User: The target is a thioredoxin family protein from Bacillaceae: MMEWKLEQWREEVEKAESVFLYLYTPLCGTCMVASKMLTIITAMKPELKFGKMDMNYAKDLARQYQIESVPCLLVINNKEVKEKVYRFESVPHLLTICQSHTSL

The starting nanobody, numbered sequentially along its chain, is: QVQLQESGGGLVQPGGSLRLSCAASGFTVDDYSMSWVRQAPGEGREWVSSILPESDITFYAKSVKGRFTIARDNVKNTLYLLMDSLKSDDTAVYYCAKADREGGEPYYSWGQGTQVTVSS

Modelled complex:
């Protein structure tokens, strides 16, 4: 997953029908586990547009989308938030979430 | 010169409470993302909590959510960690960390840490 800054995030949301943003902090251990699950998904589904962002530098994004915790997967479809995922239960569960937003 | 000095650690019984302080100099705490991180003997660092700049936006590790509160006092330029319902698993050295500003790779300034011991 590519690290996105706020400007890159805005460009990707404008370009793509579905965009997935992984929100984390570098010091967060549970964020490492979530990152490994999402890396598996990006390898399985390279057509899905994934990026990651360090929340230490993303106050405006946290306020705009009312982000409550990390790790978080932010699911955007047609420039709107469809889901904020805070529980990273399994790769199959996350894959189902991601695929449900790509057929639209 | 960025300096961070933690204090307020000590020995406490399970179920007890402590307030940790991180006195900052060389920068304004409200301008940066500030974090608490802990390290138990023989373990890696474990992120505890963060507070984002110029805001009340806070994040907590699952293991401490509902028990710990991060806060800052802009008058004293000090970061706090209010710890309630302490457990033996909370025993660690607690560090204050300052995230650098945007524009490069992530960078952190660290304090020297304060020992918290929860023993039955």
């Amino acid at each position: 997953m590519m690290e996105w800054k706020l400007e890159q995030w805005r460009e990707e949301v404008e370009k793509a029908e579905s965009v997935f943003l992984y929100l984390y902090t570098p010091l967060c251990g549970t964020c490492m586990v979530a990152s490994k699950m999402l890396t598996i998904i990006t390898a399985m589904k390279p057509e899905l547009k994934f990026g990651k962002m360090d929340m230490n530098y993303a106050k405006d994004l946290a306020r705009q989308y009312q982000i409550e915790s990390v790790p978080c997967l932010l699911v955007i479809n047609n420039k709107e938030v469809k889901e904020k995922v805070y529980r990273f239960e399994s790769v199959p569960h996350l894959l189902t979430i991601c695929q449900s937003h790509t057929s639209l | 010169q960025v300096q961070l000095q933690e204090s307020g650690g000590g020995l406490v019984q399970p179920g007890g409470s402590l307030r940790l302080s991180c006195a900052a100099s060389g920068f304004t705490v409200d301008d940066y993302s500030m974090s608490w991180v802990r390290q138990a003997p023989g373990e890696g660092r474990e992120w505890v909590s963060s507070i984002l700049p110029e805001s009340d936006i806070t994040f907590y590790a699952k293991s401490v959510k509902g028990r710990f509160t991060i806060a800052r006092d802009n008058v004293k330029n000090t970061l706090y960690l209010l710890m309630d319902s302490l457990k033996s698993d909370d025993t660690a050295v607690y560090y204050c960390a300052k995230a650098d500003r945007e524009g490069g790779e992530p960078y952190y300034s660290w304090g020297q840490g304060t020992q918290v011991t929860v023993s039955s």

Advisor: Every structure and binding effect here is predicted by computation rather than measured.

User: Say the first step puts F59N, A99I, D100L and P106R into the binder. Gain, loss or no real change?

Advisor: A large predicted loss. In the starting binder, F59 in CDR2 rests against target M55, I67, E68 and S69, while A99 and D100 in CDR3 meet target N56 and Y57. The variant has no reliable pose, and no single swap can be blamed.

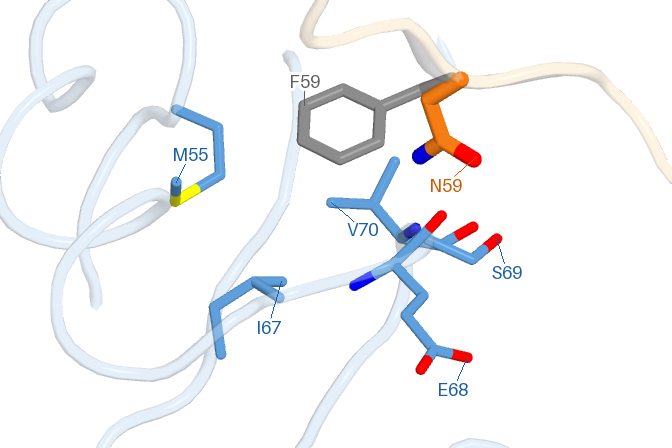
F59N is overlaid on the earlier pose near target M55 and I67, with the old side chain gray, the new orange and target residues blue. In every panel, a dashed line is a polar contact in that particular model; the text counts only contacts that most of the models share.

User: Does S50T, D100T, R101Y and Y108V together improve on the incumbent?

Advisor: No, predicted binding declines sharply. Binder Y108 covers target P26 and L27 and hydrogen-bonds to N56. Valine may be too short for that job, but four swaps and an uncertain pose leave the cause open.

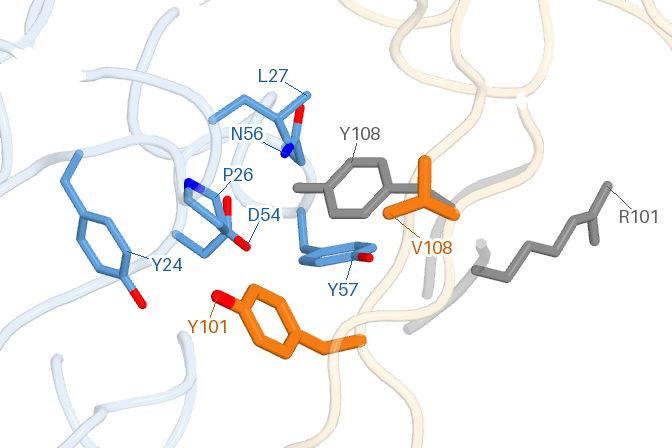
R101Y and Y108V are overlaid on the earlier pose near target P26, L27 and Y57.

User: Which way does binding move with L52N?

Advisor: Downward, in the prediction. This CDR2 leucine lies against target N56 and K59. Asparagine keeps the K59 contact and hydrogen-bonds to the target's M55 backbone, which apparently does not make up for the leucine's packing.

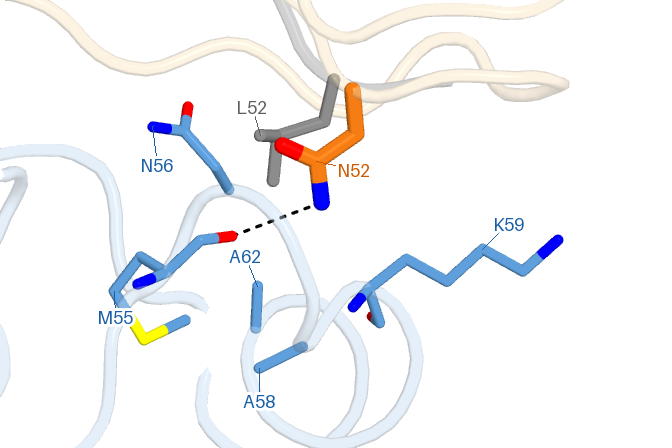
L52N is shown with target M55, N56 and K59.

User: Does a variant with E54G, E102V, Y107R and Y108F gain or lose affinity?

Advisor: Neither; predicted affinity is about level, and the incumbent stays. The binder gives up E54's salt bridge to target K59, E102's contact with target Y57 and Y108's hydrogen bond to target N56. F108 still covers target P26 and L27, while R107 finds no lasting partner.

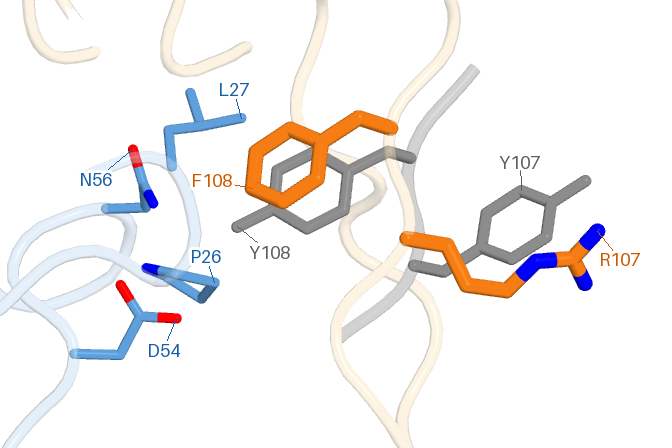
Y108F and Y107R are shown with target P26, L27, D54 and N56.

User: Would binding suffer with S33T?

Advisor: Yes, it is predicted to suffer badly. S33 in CDR1 sits against target N56 and hydrogen-bonds to it. Threonine keeps the hydroxyl, yet no dependable pose emerges, suggesting there is little room for its extra methyl.

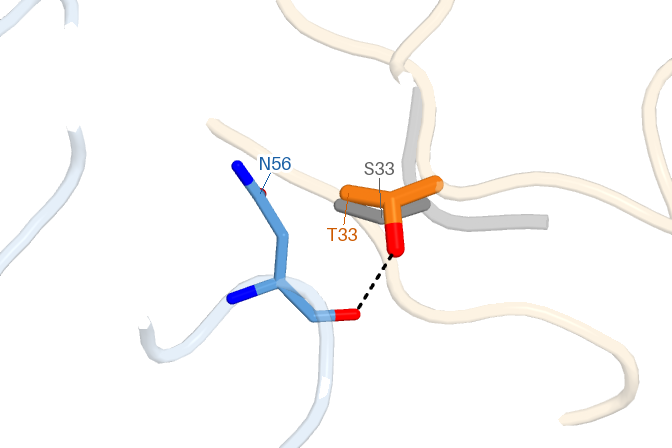
S33T is shown with target N56.

User: Suppose the swap is S55T. Gain, loss or neither?

Advisor: No real change is predicted, so it is not kept. S55 in CDR2 only grazes target K59 and R63. Threonine leans on K59 without evident benefit.

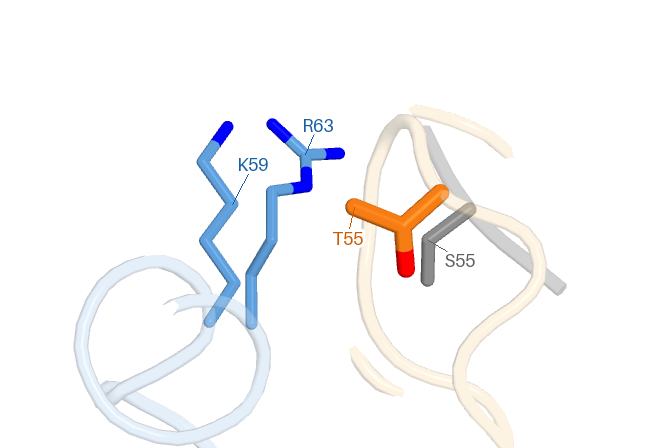
S55T is shown with target K59 and R63.

User: Does F59L bind better than the incumbent?

Advisor: Yes, predicted binding improves, and F59L carries forward. Leucine keeps contact with target M55 and S69 while letting go of I67 and E68. Binder W47 now reaches target T25, and A99 and R101 reach target Y57, though V37 leaves target L27. A smaller hydrophobic side chain may let the interface settle better.

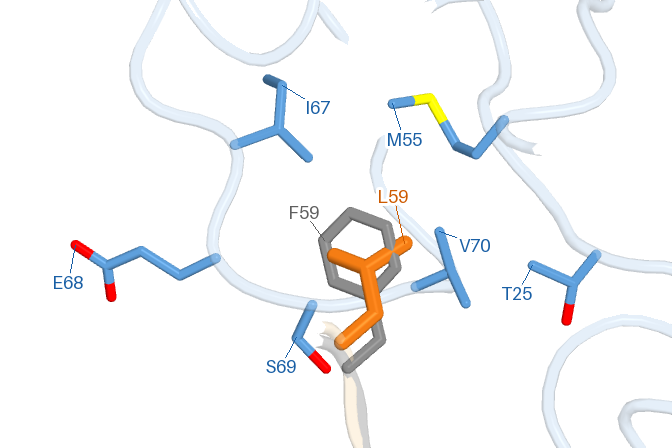
F59L is shown with target M55, I67, E68 and S69.

User: In which direction do P53E, S55Y, T58N and D100Y take binding?

Advisor: Downward; modelled binding deteriorates. Binder E53 gains a salt bridge to target K59, and Y55 touches target K59 and R63 and hydrogen-bonds to D60. Binder L59, however, loses target M55. That may outweigh the new polar contacts, which have to compete with water.

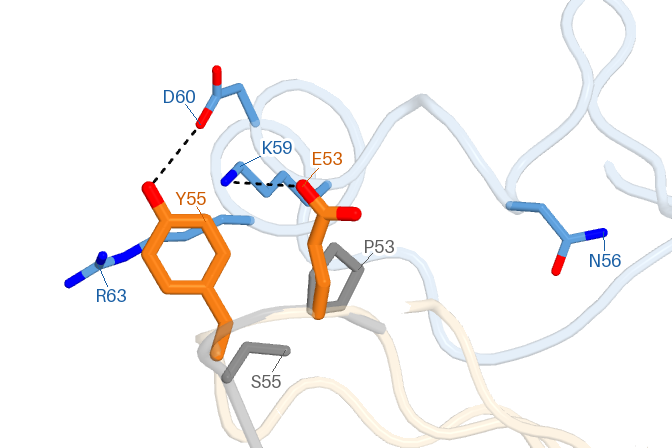
S55Y and P53E are shown with target K59, D60 and R63.

User: Is affinity gained or lost with L52F, D56Y, L59D and D100E?

Advisor: Much of the predicted affinity is lost. Binder L52 and L59 both touch target M55 in the incumbent. A bulky ring and a charge could each disturb that nonpolar contact, but there is no trustworthy pose to confirm it.

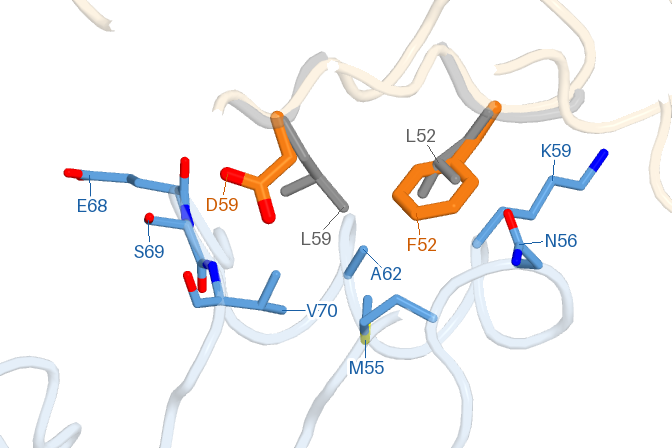
L59D and L52F are overlaid on the earlier pose near target M55, K59 and S69.

User: Would L52H hurt binding?

Advisor: Yes, binding is expected to suffer. Histidine touches target M55 and K59 as leucine does, but binder I57 loses target A62, and A99 and R101 lose target Y57. New contacts form elsewhere, yet with asparagine also falling short, this site seems to prefer a nonpolar side chain.

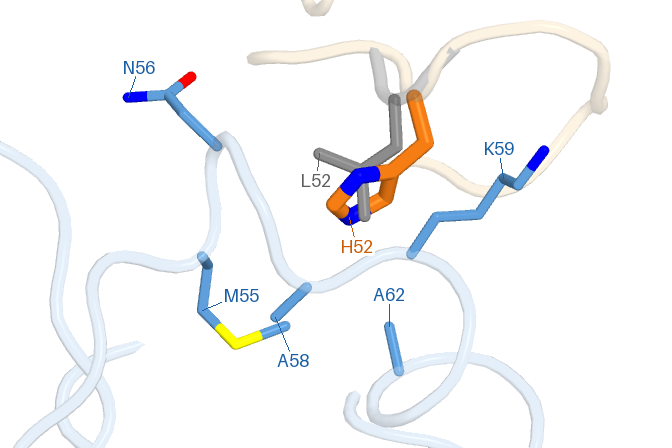
L52H is shown with target M55, K59 and A62.

User: Say we make A99G. Gain, loss or no real change?

Advisor: A predicted loss. Binder A99 nestles against target N56 and Y57, and glycine holds neither. Framework W47 also loses target T25 and a backbone hydrogen bond to target L27. The methyl probably fills a small space, and glycine may loosen CDR3.

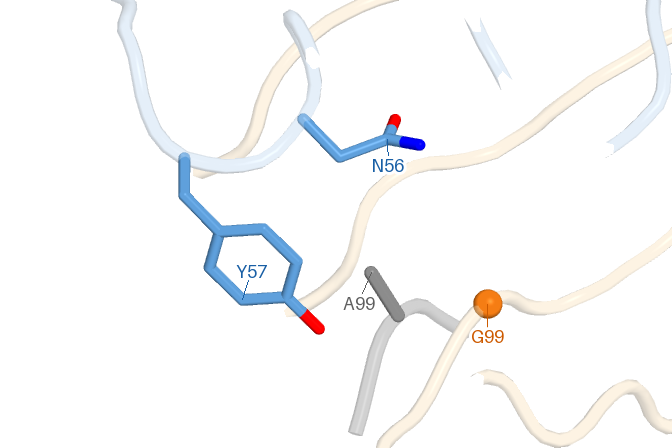
A99G is shown with target N56 and Y57.

User: Does S55R improve on the incumbent?

Advisor: Yes, predicted binding improves, and S55R joins F59L. The arginine lies against target R63 despite their shared charge. Elsewhere, binder S50 hydrogen-bonds to target N56, E105 forms a salt bridge with target K5, and Y107 makes a backbone hydrogen bond to target Y57. The benefit may come from these wider adjustments.

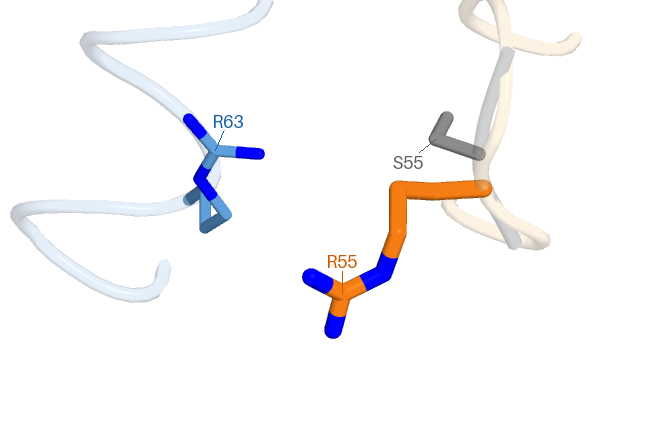
S55R is shown with target R63.

User: Which way does D100A move binding?

Advisor: Steeply downward, as modelled. The backbone hydrogen bond to target Y57 survives, while binder E105 loses its salt bridge to target K5. The local contacts don't explain so large a drop; aspartate may help shape this version of CDR3.

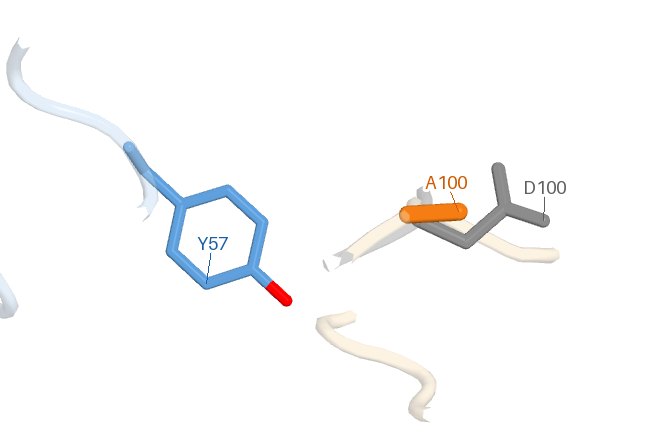
D100A is shown with target Y57.

User: Do S33G, E54G, L59F and Y108F together gain or lose affinity?

Advisor: They lose a great deal of predicted affinity. Binder F59 touches more target residues, but the salt bridge to target K59 disappears, and target N56 loses hydrogen bonds from binder positions 33, 50 and 108. Stripping N56 of partners is a plausible cause, though it is not isolated.

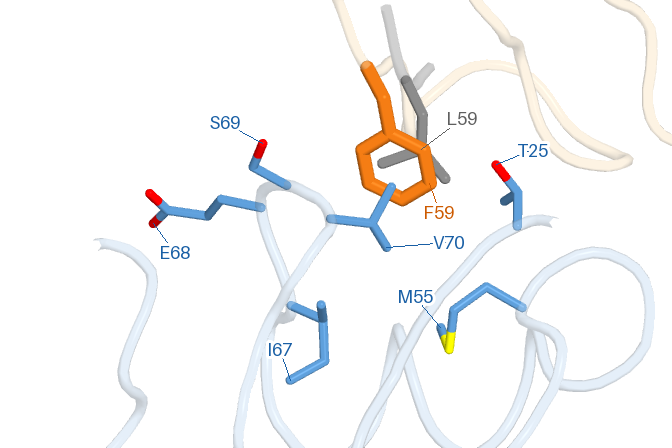
L59F is shown with target M55, E68, S69 and V70.

User: Would binding suffer with S33I, S35D, I57R and E105G?

Advisor: Yes, severely, by prediction, and no convincing pose remains. The swaps remove the hydroxyl that bonds to target N56, the isoleucine against target A62 and the charge paired with target K5. Given S33T, crowding at binder position 33 is one suspect.

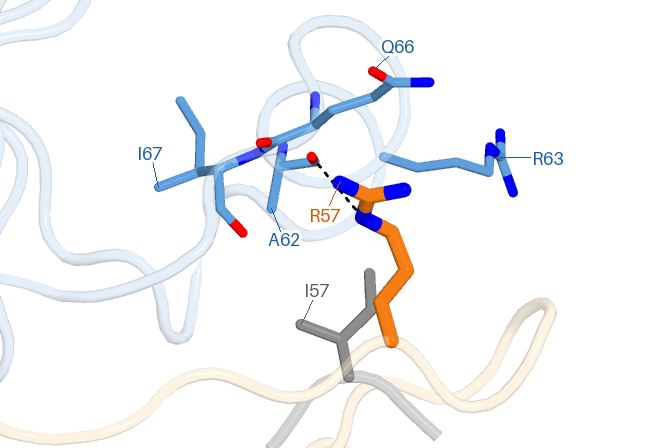
I57R is shown with target A62, R63, Q66 and I67.

User: Suppose a step combines S33G, D100Y, R101H and Y108W. Gain, loss or neither?

Advisor: A large computed loss. In the incumbent, S33 and Y108 hydrogen-bond to target N56, and D100 and R101 engage target Y57. All four swaps thus alter one patch, but the variant cannot be placed reliably enough to say more.

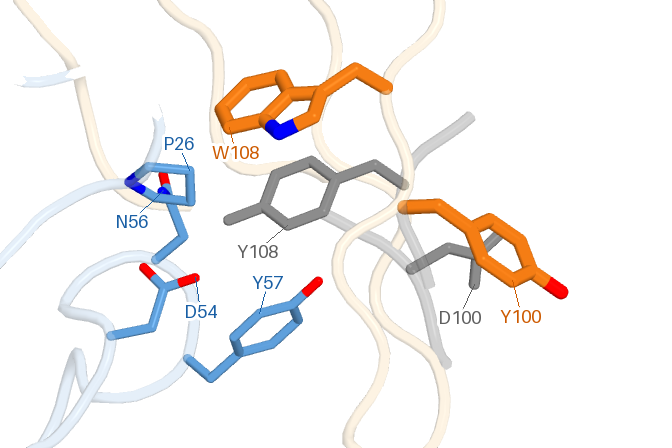
Y108W and D100Y are shown with target P26, D54, N56 and Y57.

User: Does the version with S35L, P53E, I57L and L59R bind better?

Advisor: No, predicted binding falls greatly. Binder L35 presses on target N56, and S33's hydrogen bond shifts to that residue's backbone. Binder R59 bonds to the target's I67 backbone but brings a charge near target M55. Either disturbance could matter.

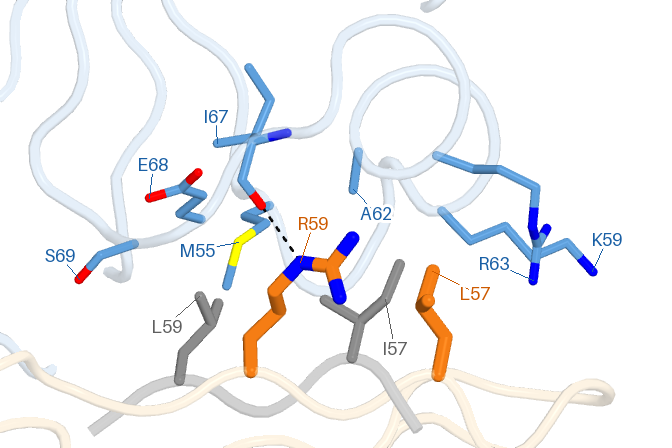
L59R and I57L are shown with target M55, R63, I67 and E68.

User: What is the direction for D100A, R101E, Y107R and Y108F?

Advisor: Upward; predicted binding improves, and all four carry forward. Binder R107 forms a salt bridge with target D54, F108 covers target P26 and L27, and V37 regains L27. A100 keeps the backbone bond to target Y57, which E101 only brushes. No swap earns sole credit: D100A alone does badly, and Y107R with Y108F appears in an earlier neutral step. Perhaps R101E replaces a negative charge the loop needs.

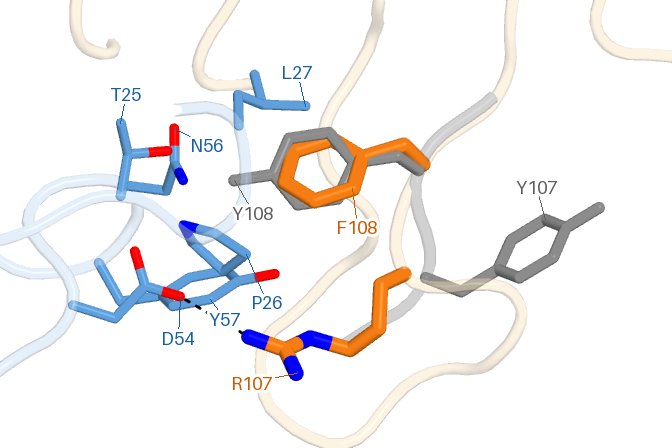
Y108F and Y107R are shown near target P26, L27 and D54, with the old binder overlaid on the new pose.

User: Does R55D gain or lose affinity against the incumbent?

Advisor: Neither; predicted affinity is roughly conserved, so R55 stays. Aspartate forms a salt bridge with target R63 but sits near the negative target D60, and the two effects may cancel.

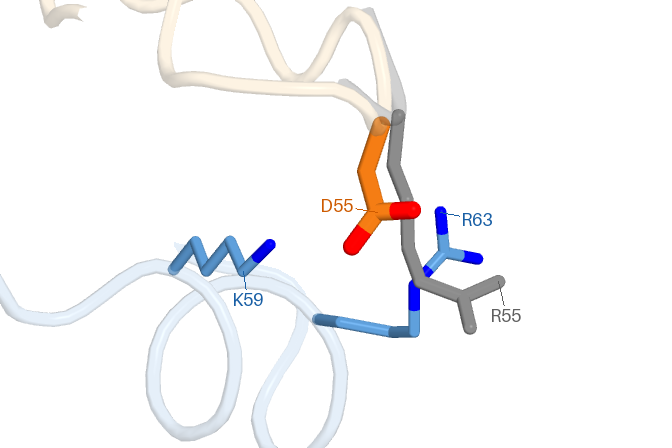
R55D is shown with target K59 and R63.

User: Which design comes out best overall?

Advisor: The one carrying S55R, F59L, D100A, R101E, Y107R and Y108F. It has a confidently modelled interface and is predicted to bind far better than the start: QVQLQESGGGLVQPGGSLRLSCAASGFTVDDYSMSWVRQAPGEGREWVSSILPERDITLYAKSVKGRFTIARDNVKNTLYLLMDSLKSDDTAVYYCAKAAEEGGEPRFSWGQGTQVTVSS

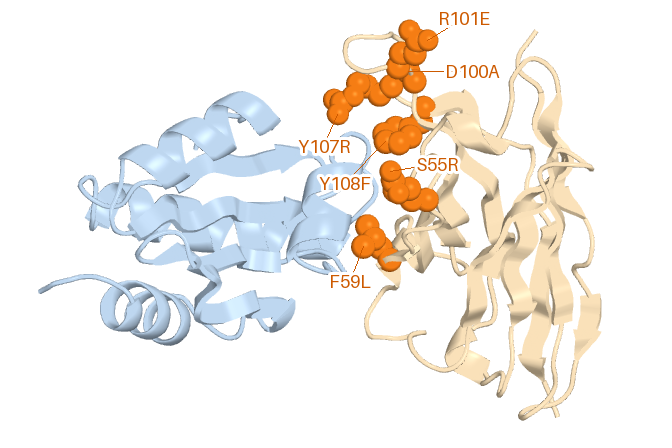
The final complex shows the target in pale blue and the binder in pale orange, with side chains changed from the start as orange spheres.

User: What does this target want from a binder?

Advisor: The predictions favor a close fit around target N56, with serine at binder position 33 and alanine at 99. They favor leucines at binder 52 and 59, beside the target's M55, K59 and I67 to S69 surface. Target L27 is covered by the hydrophobic binder residues V37, W47, F108 and W110, although the three framework residues among them are never varied.

The favored design also pairs binder E54 with target K59, R107 with target D54 and K65 with target E68, though none of these bridges is tested alone. Binder position 55 accepts either charge. Position 100 holds target Y57 through a backbone bond, and its preferred side chain appears to depend on the rest of CDR3.

The predictions argue against enlarging binder S33, removing A99's methyl, putting polar residues at 52, or making D100A by itself. Extra hydrogen bonds and salt bridges are no guarantee of a predicted gain when close packing is given up.